Engineer: The target is a Knr4/Smi1-like domain-containing protein: MNTNQVVKLIKNAKKSFFVGALDDAKIINIEDRLNVKLPDSYKWFLREYGTGGVIGVEIFGGGLRDIPTCVRETVDWRSYGLPEEFVVIENFGAGVYCLDTSRIENGECPVVDWEQGEGVGTQEYDDFLLFLIERF

The starting design is a 72-residue minibinder: SLKGYSPEERAEIERRKQEQKARDQALIDEGAPFVPDDLKEAYYLAASFDLDLALDYLEAVKIAQAKGIKLQ

In silico complex, binder last:
Amino acid sequence: MNTNQVVKLIKNAKKSFFVGALDDAKIINIEDRLNVKLPDSYKWFLREYGTGGVIGVEIFGGGLRDIPTCVRETVDWRSYGLPEEFVVIENFGAGVYCLDTSRIENGECPVVDWEQGEGVGTQEYDDFLLFLIERF
Amino acid sequence: SLKGYSPEERAEIERRKQEQKARDQALIDEGAPFVPDDLKEAYYLAASFDLDLALDYLEAVKIAQAKGIKLQ
Repeated sequence: MNTNQVVKLIKNAKKSFFVGALDDAKIINIEDRLNVKLPDSYKWFLREYGTGGVIGVEIFGGGLRDIPTCVRETVDWRSYGLPEEFVVIENFGAGVYCLDTSRIENGECPVVDWEQGEGVGTQEYDDFLLFLIERF
Repeated sequence: SLKGYSPEERAEIERRKQEQKARDQALIDEGAPFVPDDLKEAYYLAASFDLDLALDYLEAVKIAQAKGIKLQ
């Protein structure tokens, strides 16, 4: 898992915000609330940044409030038919980008798009770090 | 979703949304004096997504100040 490109993109972004690191207990709580195992790269993001974004891109995660944004958004989208193994990480308007945790391999899983009624779309990223590189 | 609402109901829903956005913006602006000048751009970027992110960022700023650490 090579995080150097994402760290550089964040440092070079003209405008960004991040609410700060989550400890391991909060990350485990997210996994428990969602009943999933998260990929290593997304847990790294939670540890280093928590949640935040750049202009036009908010990445859901967790912060200081009781309910992490990734939990709130994932539970909300489950009520619209989102598969139980998907974790919502960004709302792009017409739908959401999700971690497909049903396809974890070597600690990583793909990112897919999903829309109510349409289901999984045609956008797929091999893992969360590649997704961030393309979105940031 | 506005499916099943009359034009009049849609107008009232939109009016209430704009009133809520104004109240949210007032709370965002009330928080700004507590954010150091070098972090105000980040604060308003968080606020551009929603009030809750702005409040999370403000709380992160307060914690960093209390601990004497720099927020990124």

Where does it sit on the target?

Analyst: Its second and third helices lie against the target's strands around F17 and E58, reaching L64 and R65 in a loop and R72 in a helix. All structures and binding outcomes here are computed rather than measured, and may be mistaken.

Engineer: Does A to I at position 46 outperform the start?

Analyst: No, it is predicted to underperform. In helix 2, alanine rests against target F17, while the isoleucine variant has no reliable placement. A branched side chain may need too much room.

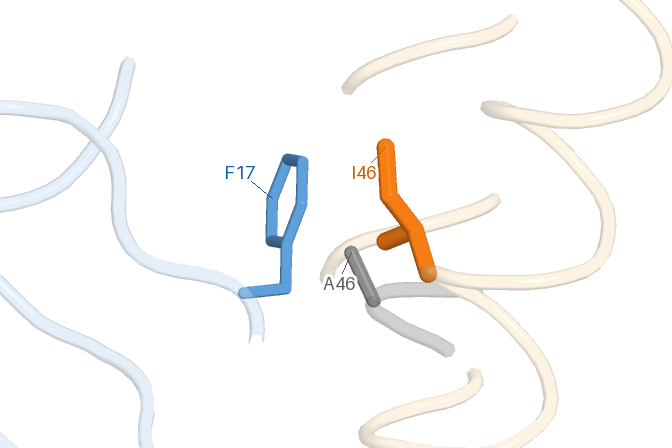
A to I at position 46 beside target F17, with the old side chain gray, the new one orange and target residues blue. Here and below, any dashes link polar atoms that lie close in one sampled model; the text follows the consensus of the predictions, so the two can differ.

Engineer: How would L to H at position 53 fare?

Analyst: Likely worse than the start. This helix 3 leucine touches target F17 and E58, and histidine leaves the binding arrangement uncertain. Its polar ring may be a poor substitute for hydrophobic packing.

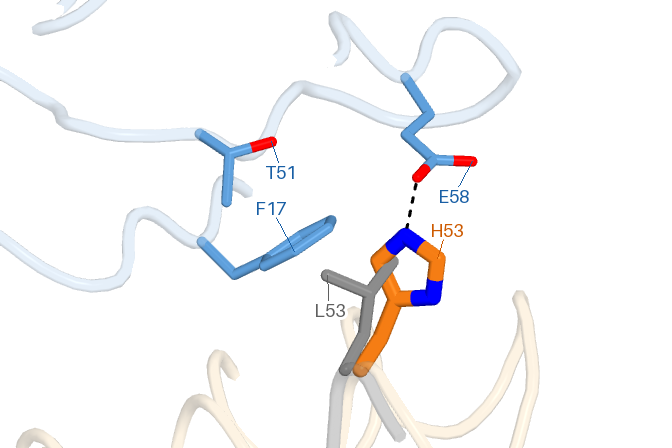
L to H at position 53, with target F17, T51 and E58.

Engineer: Gain, loss or no change from G to A at position 31?

Analyst: Essentially no predicted change, so the start remains the current lead. Neither residue keeps contact with the target from helix 1. The binder does shift: its F49 gains target G53 and V54, and its D52 gains a backbone hydrogen bond with target R65. Meanwhile, its A42 loses target F17 and its L45 loses target S16 and V54. These differences may cancel.

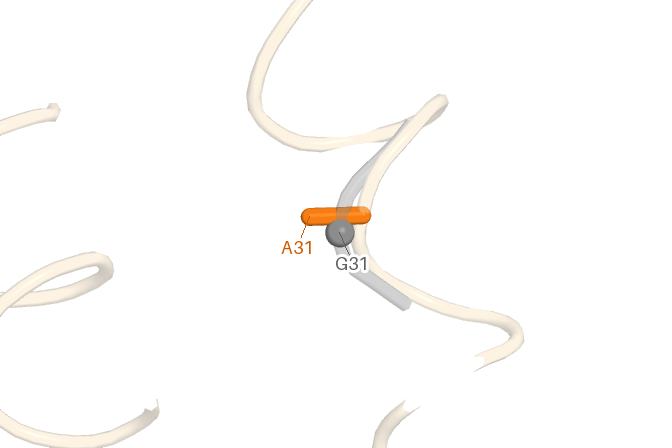
G to A at position 31, with the old binder overlaid on the new pose and no target residue close enough to draw.

Engineer: Any binding benefit from Y to F at position 57?

Analyst: None, it is a predicted liability. The helix 3 tyrosine lies against target F17 and F18, but phenylalanine yields no dependable complex. That suggests the hydroxyl matters, though the contacts don't show why.

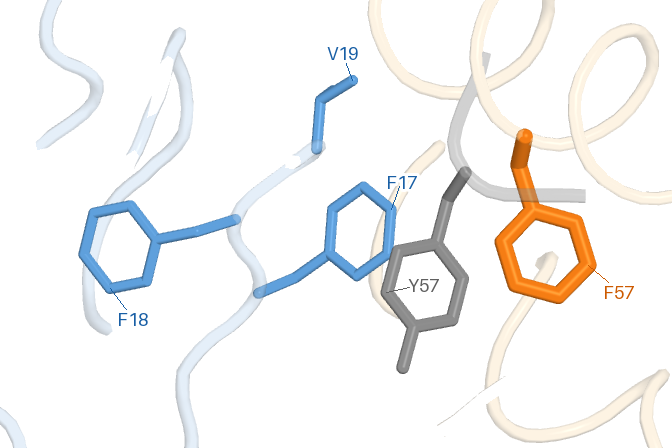
Y to F at position 57, with target F17, F18 and V19.

Engineer: Does L to I at position 45 beat the current lead?

Analyst: No, its predicted binding is worse. From helix 2, leucine spans target K15, S16, F17, V54 and I55. With isoleucine, the placement is unclear. Both are hydrophobic and equal in size, so branching nearer the backbone may spoil the fit.

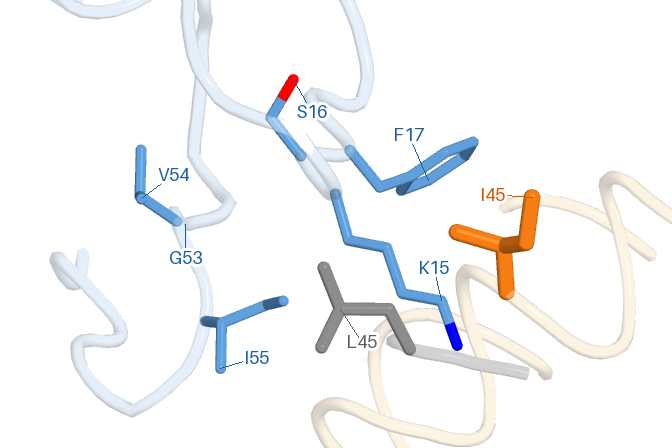
L to I at position 45, with target K15 to F17 and G53 to I55.

Engineer: Were the binder to carry D to Y at position 52, how would it fare?

Analyst: Likely worse. This helix 3 aspartate forms a salt bridge with target R72. Neutral, bulky tyrosine cannot replace that charge pairing, which may be why the variant finds no convincing fit.

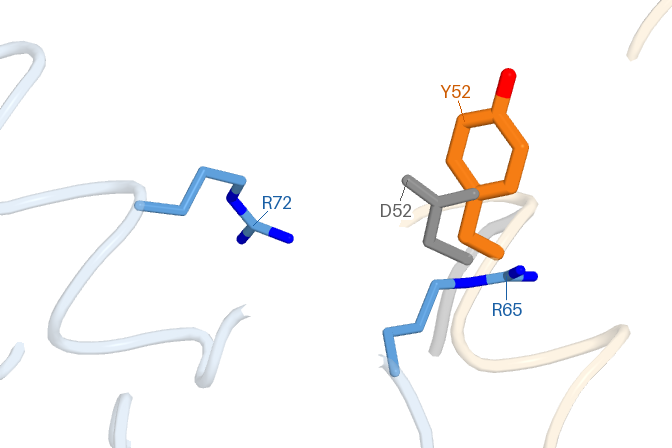
D to Y at position 52, with target R65 and R72.

Engineer: Is A to Y at position 46 a gain, a loss or neither?

Analyst: A predicted loss. Alanine's contact with target F17 gives way to an uncertain interface. Taken with isoleucine, this suggests there is little space here.

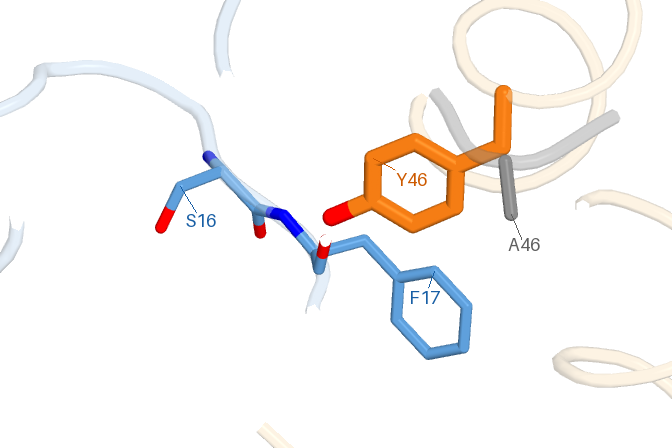
A to Y at position 46, with target S16 and F17.

Engineer: Does binding benefit from Q to E at position 65?

Analyst: No benefit and no harm are predicted, so glutamine stays. Neither residue at this helix 3 position consistently touches the target, so the added charge probably has little to act on.

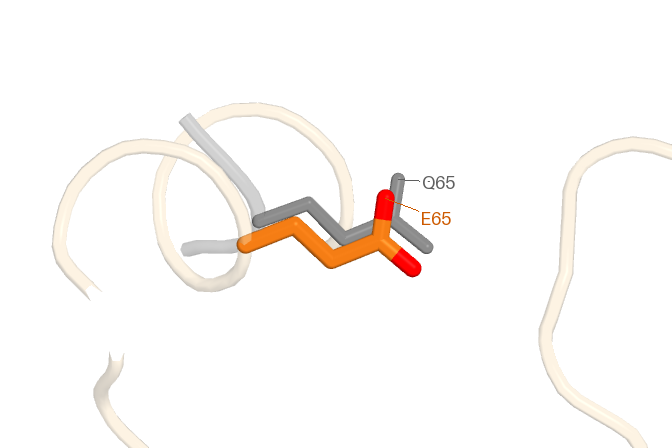
Q to E at position 65, with no target residue near enough to show.

Engineer: Is L to V at position 45 an improvement on the current lead?

Analyst: No, it is expected to do worse. Valine is shorter and may not bridge target F17 and V54 as leucine does, although its own contacts can't be trusted. Like isoleucine, it branches close to the backbone.

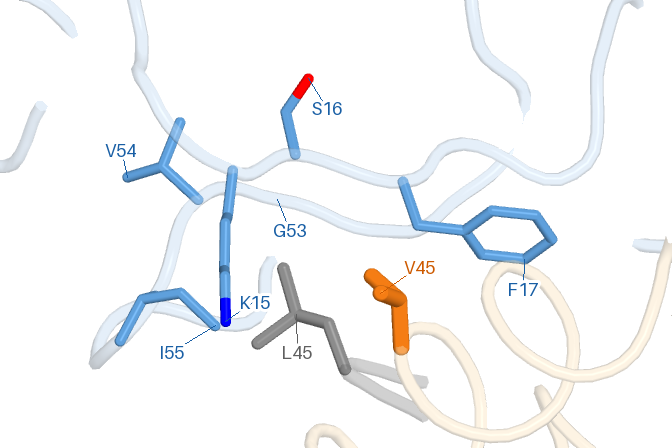
L to V at position 45, with target K15 to F17 and G53 to I55.

Engineer: How would the binder do with D to E at position 50?

Analyst: Likely worse. This aspartate, in the loop between helices 2 and 3, sits near the similarly negative target E58. Glutamate keeps that charge on a longer arm, perhaps adding crowding to repulsion, and no clear binding mode emerges.

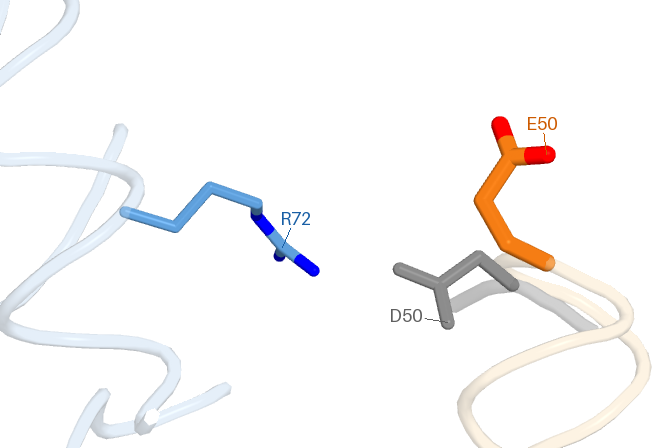
D to E at position 50, overlaid on the earlier design's pose, with target R72.

Engineer: Gain, loss or no change from D to R at position 52?

Analyst: A computed loss, with no settled placement. Arginine replaces the salt bridge partner of target R72 with a positive charge that could repel it. Both changes at this position point to a need for the acid.

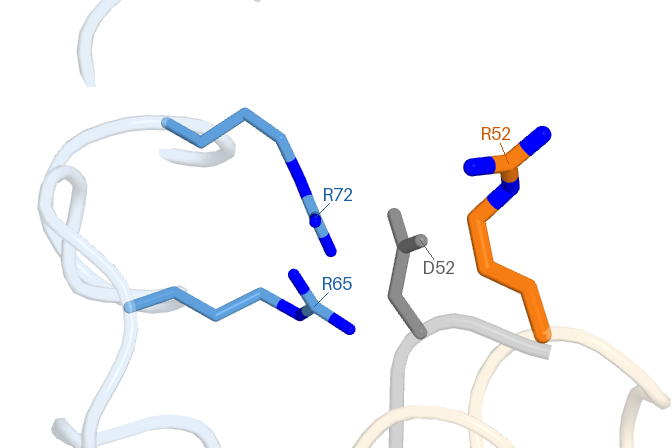
D to R at position 52, overlaid on the earlier design's pose, with target R65 and R72.

Engineer: Any benefit from D to S at position 50?

Analyst: Yes, a large predicted benefit, and this variant becomes the current lead. Where aspartate puts a like charge near target E58, serine hydrogen-bonds to it. Turning repulsion into attraction plausibly explains the gain, and fits the glutamate result. The binder also shifts: its F49 picks up target S16, G53 and V54, its L45 leaves target S16 and V54, and its A42 loosens from target F17.

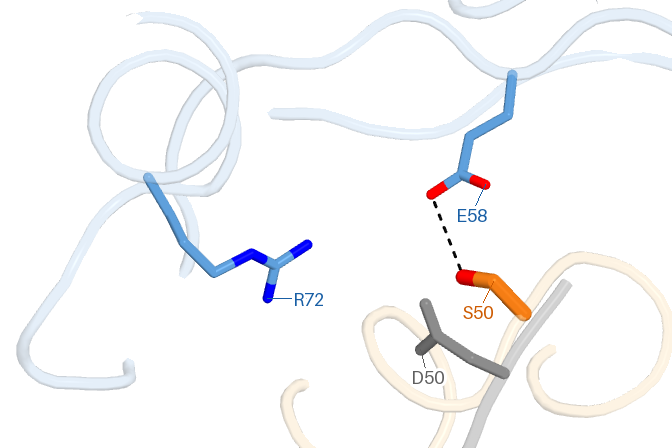
D to S at position 50, with target E58 and R72.

Engineer: Does F to H at position 49 outperform this new lead?

Analyst: No, it is predicted to fall far short. The helix 2 phenylalanine covers target S16, F17, G53 and V54, whereas histidine gives no credible arrangement. A smaller, more polar ring probably suits this largely nonpolar patch poorly.

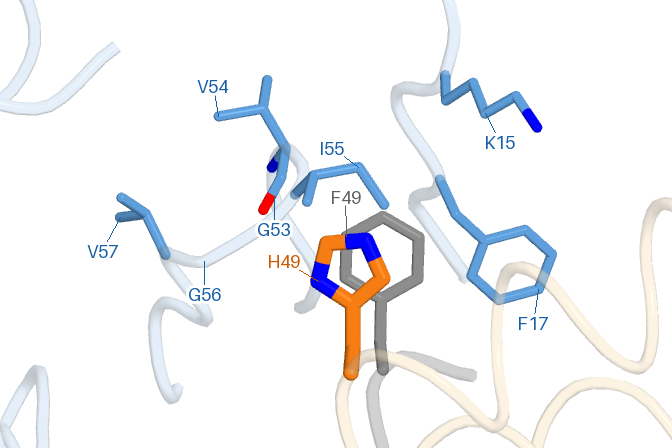
F to H at position 49, with target K15, F17 and G53 to V57.

Engineer: How would A to K at position 42 compare with the current lead?

Analyst: Likely better, and it is carried forward with S50. Alanine in helix 2 only grazes target F17, while lysine settles against it. Its long hydrocarbon stem probably supplies the reach, as no salt bridge appears.

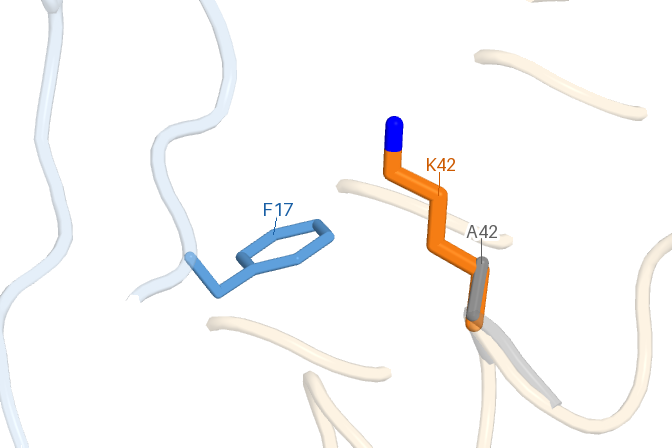
A to K at position 42, with target F17.

Engineer: Gain, loss or neither from F to T at position 49?

Analyst: A large predicted loss. In the current lead, the ring contacts target S16, F17, G53, V54 and I55. With threonine, the interface is unresolved. As with histidine, losing broad hydrophobic coverage seems costly.

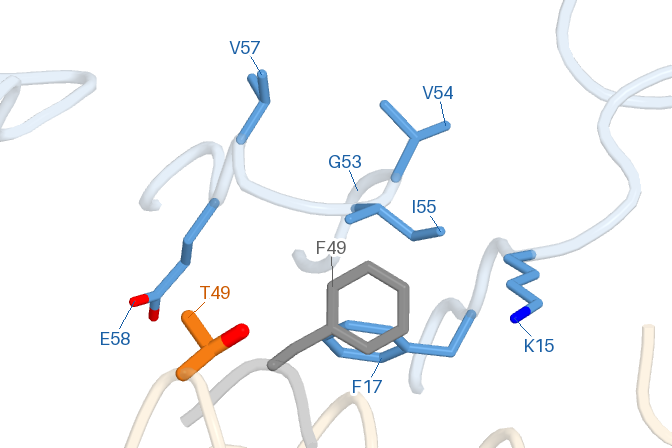
F to T at position 49, with target K15, F17, G53 to I55, V57 and E58.

Engineer: Any binding benefit from A to K at position 60?

Analyst: Yes, a predicted benefit, making this the current lead. In the preceding lead, the helix 3 alanine just brushes target L64. Lysine lies against that leucine and hydrogen-bonds to the backbone of target V19, so both its stem and its amino tip appear useful.

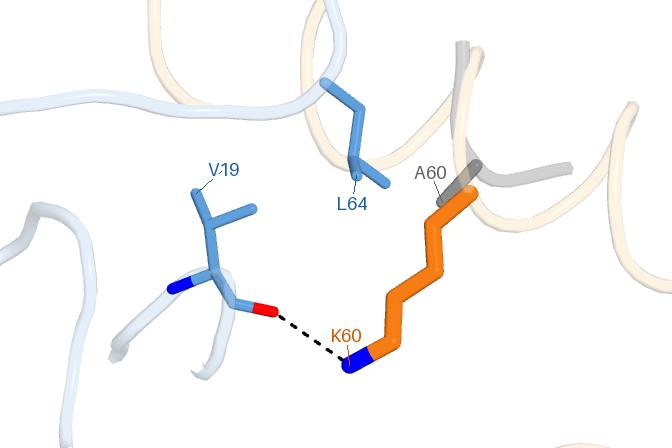
A to K at position 60, with target V19 and L64.

Engineer: Which design comes out best overall?

Analyst: The one combining D to S at position 50 with A to K at positions 42 and 60, predicted to bind far better than the start: SLKGYSPEERAEIERRKQEQKARDQALIDEGAPFVPDDLKEKYYLAASFSLDLALDYLEKVKIAQAKGIKLQ

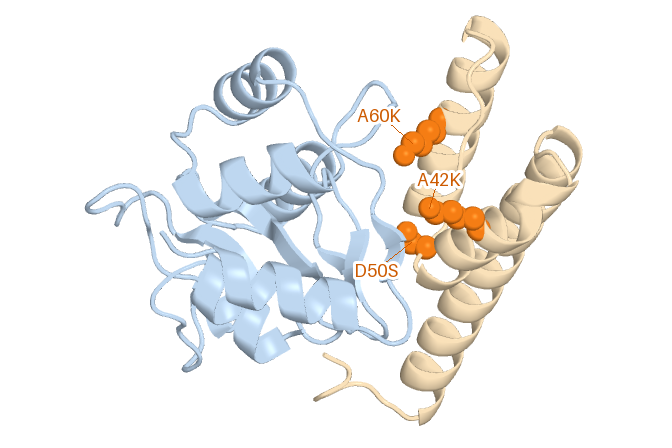
The whole final complex, with the target pale blue, the binder pale orange and side chains that differ from the start as orange spheres.

Engineer: What does this target want from a binder?

Analyst: The predictions favor close packing around target F17, supplied by the binder's large hydrophobic ring at 49, leucine at 53, tyrosine at 57, small alanine at 46 and long lysine at 42. Nearby, they prefer leucine at binder position 45, which ends up against target K15.

Around that core, they favor matched polar groups. Small, neutral binder S50 hydrogen-bonds to target E58, acidic binder D52 pairs with target R65 and R72, and binder K60 reaches the backbone of target V19. Binder D56 also forms a salt bridge with target R65, though no variant tests it.

On the binder, the predictions argue against an acid at 50, losing the acid at 52, bulk at 46, branching near the backbone at 45, histidine at 53, smaller polar residues at 49 and removing the hydroxyl at 57.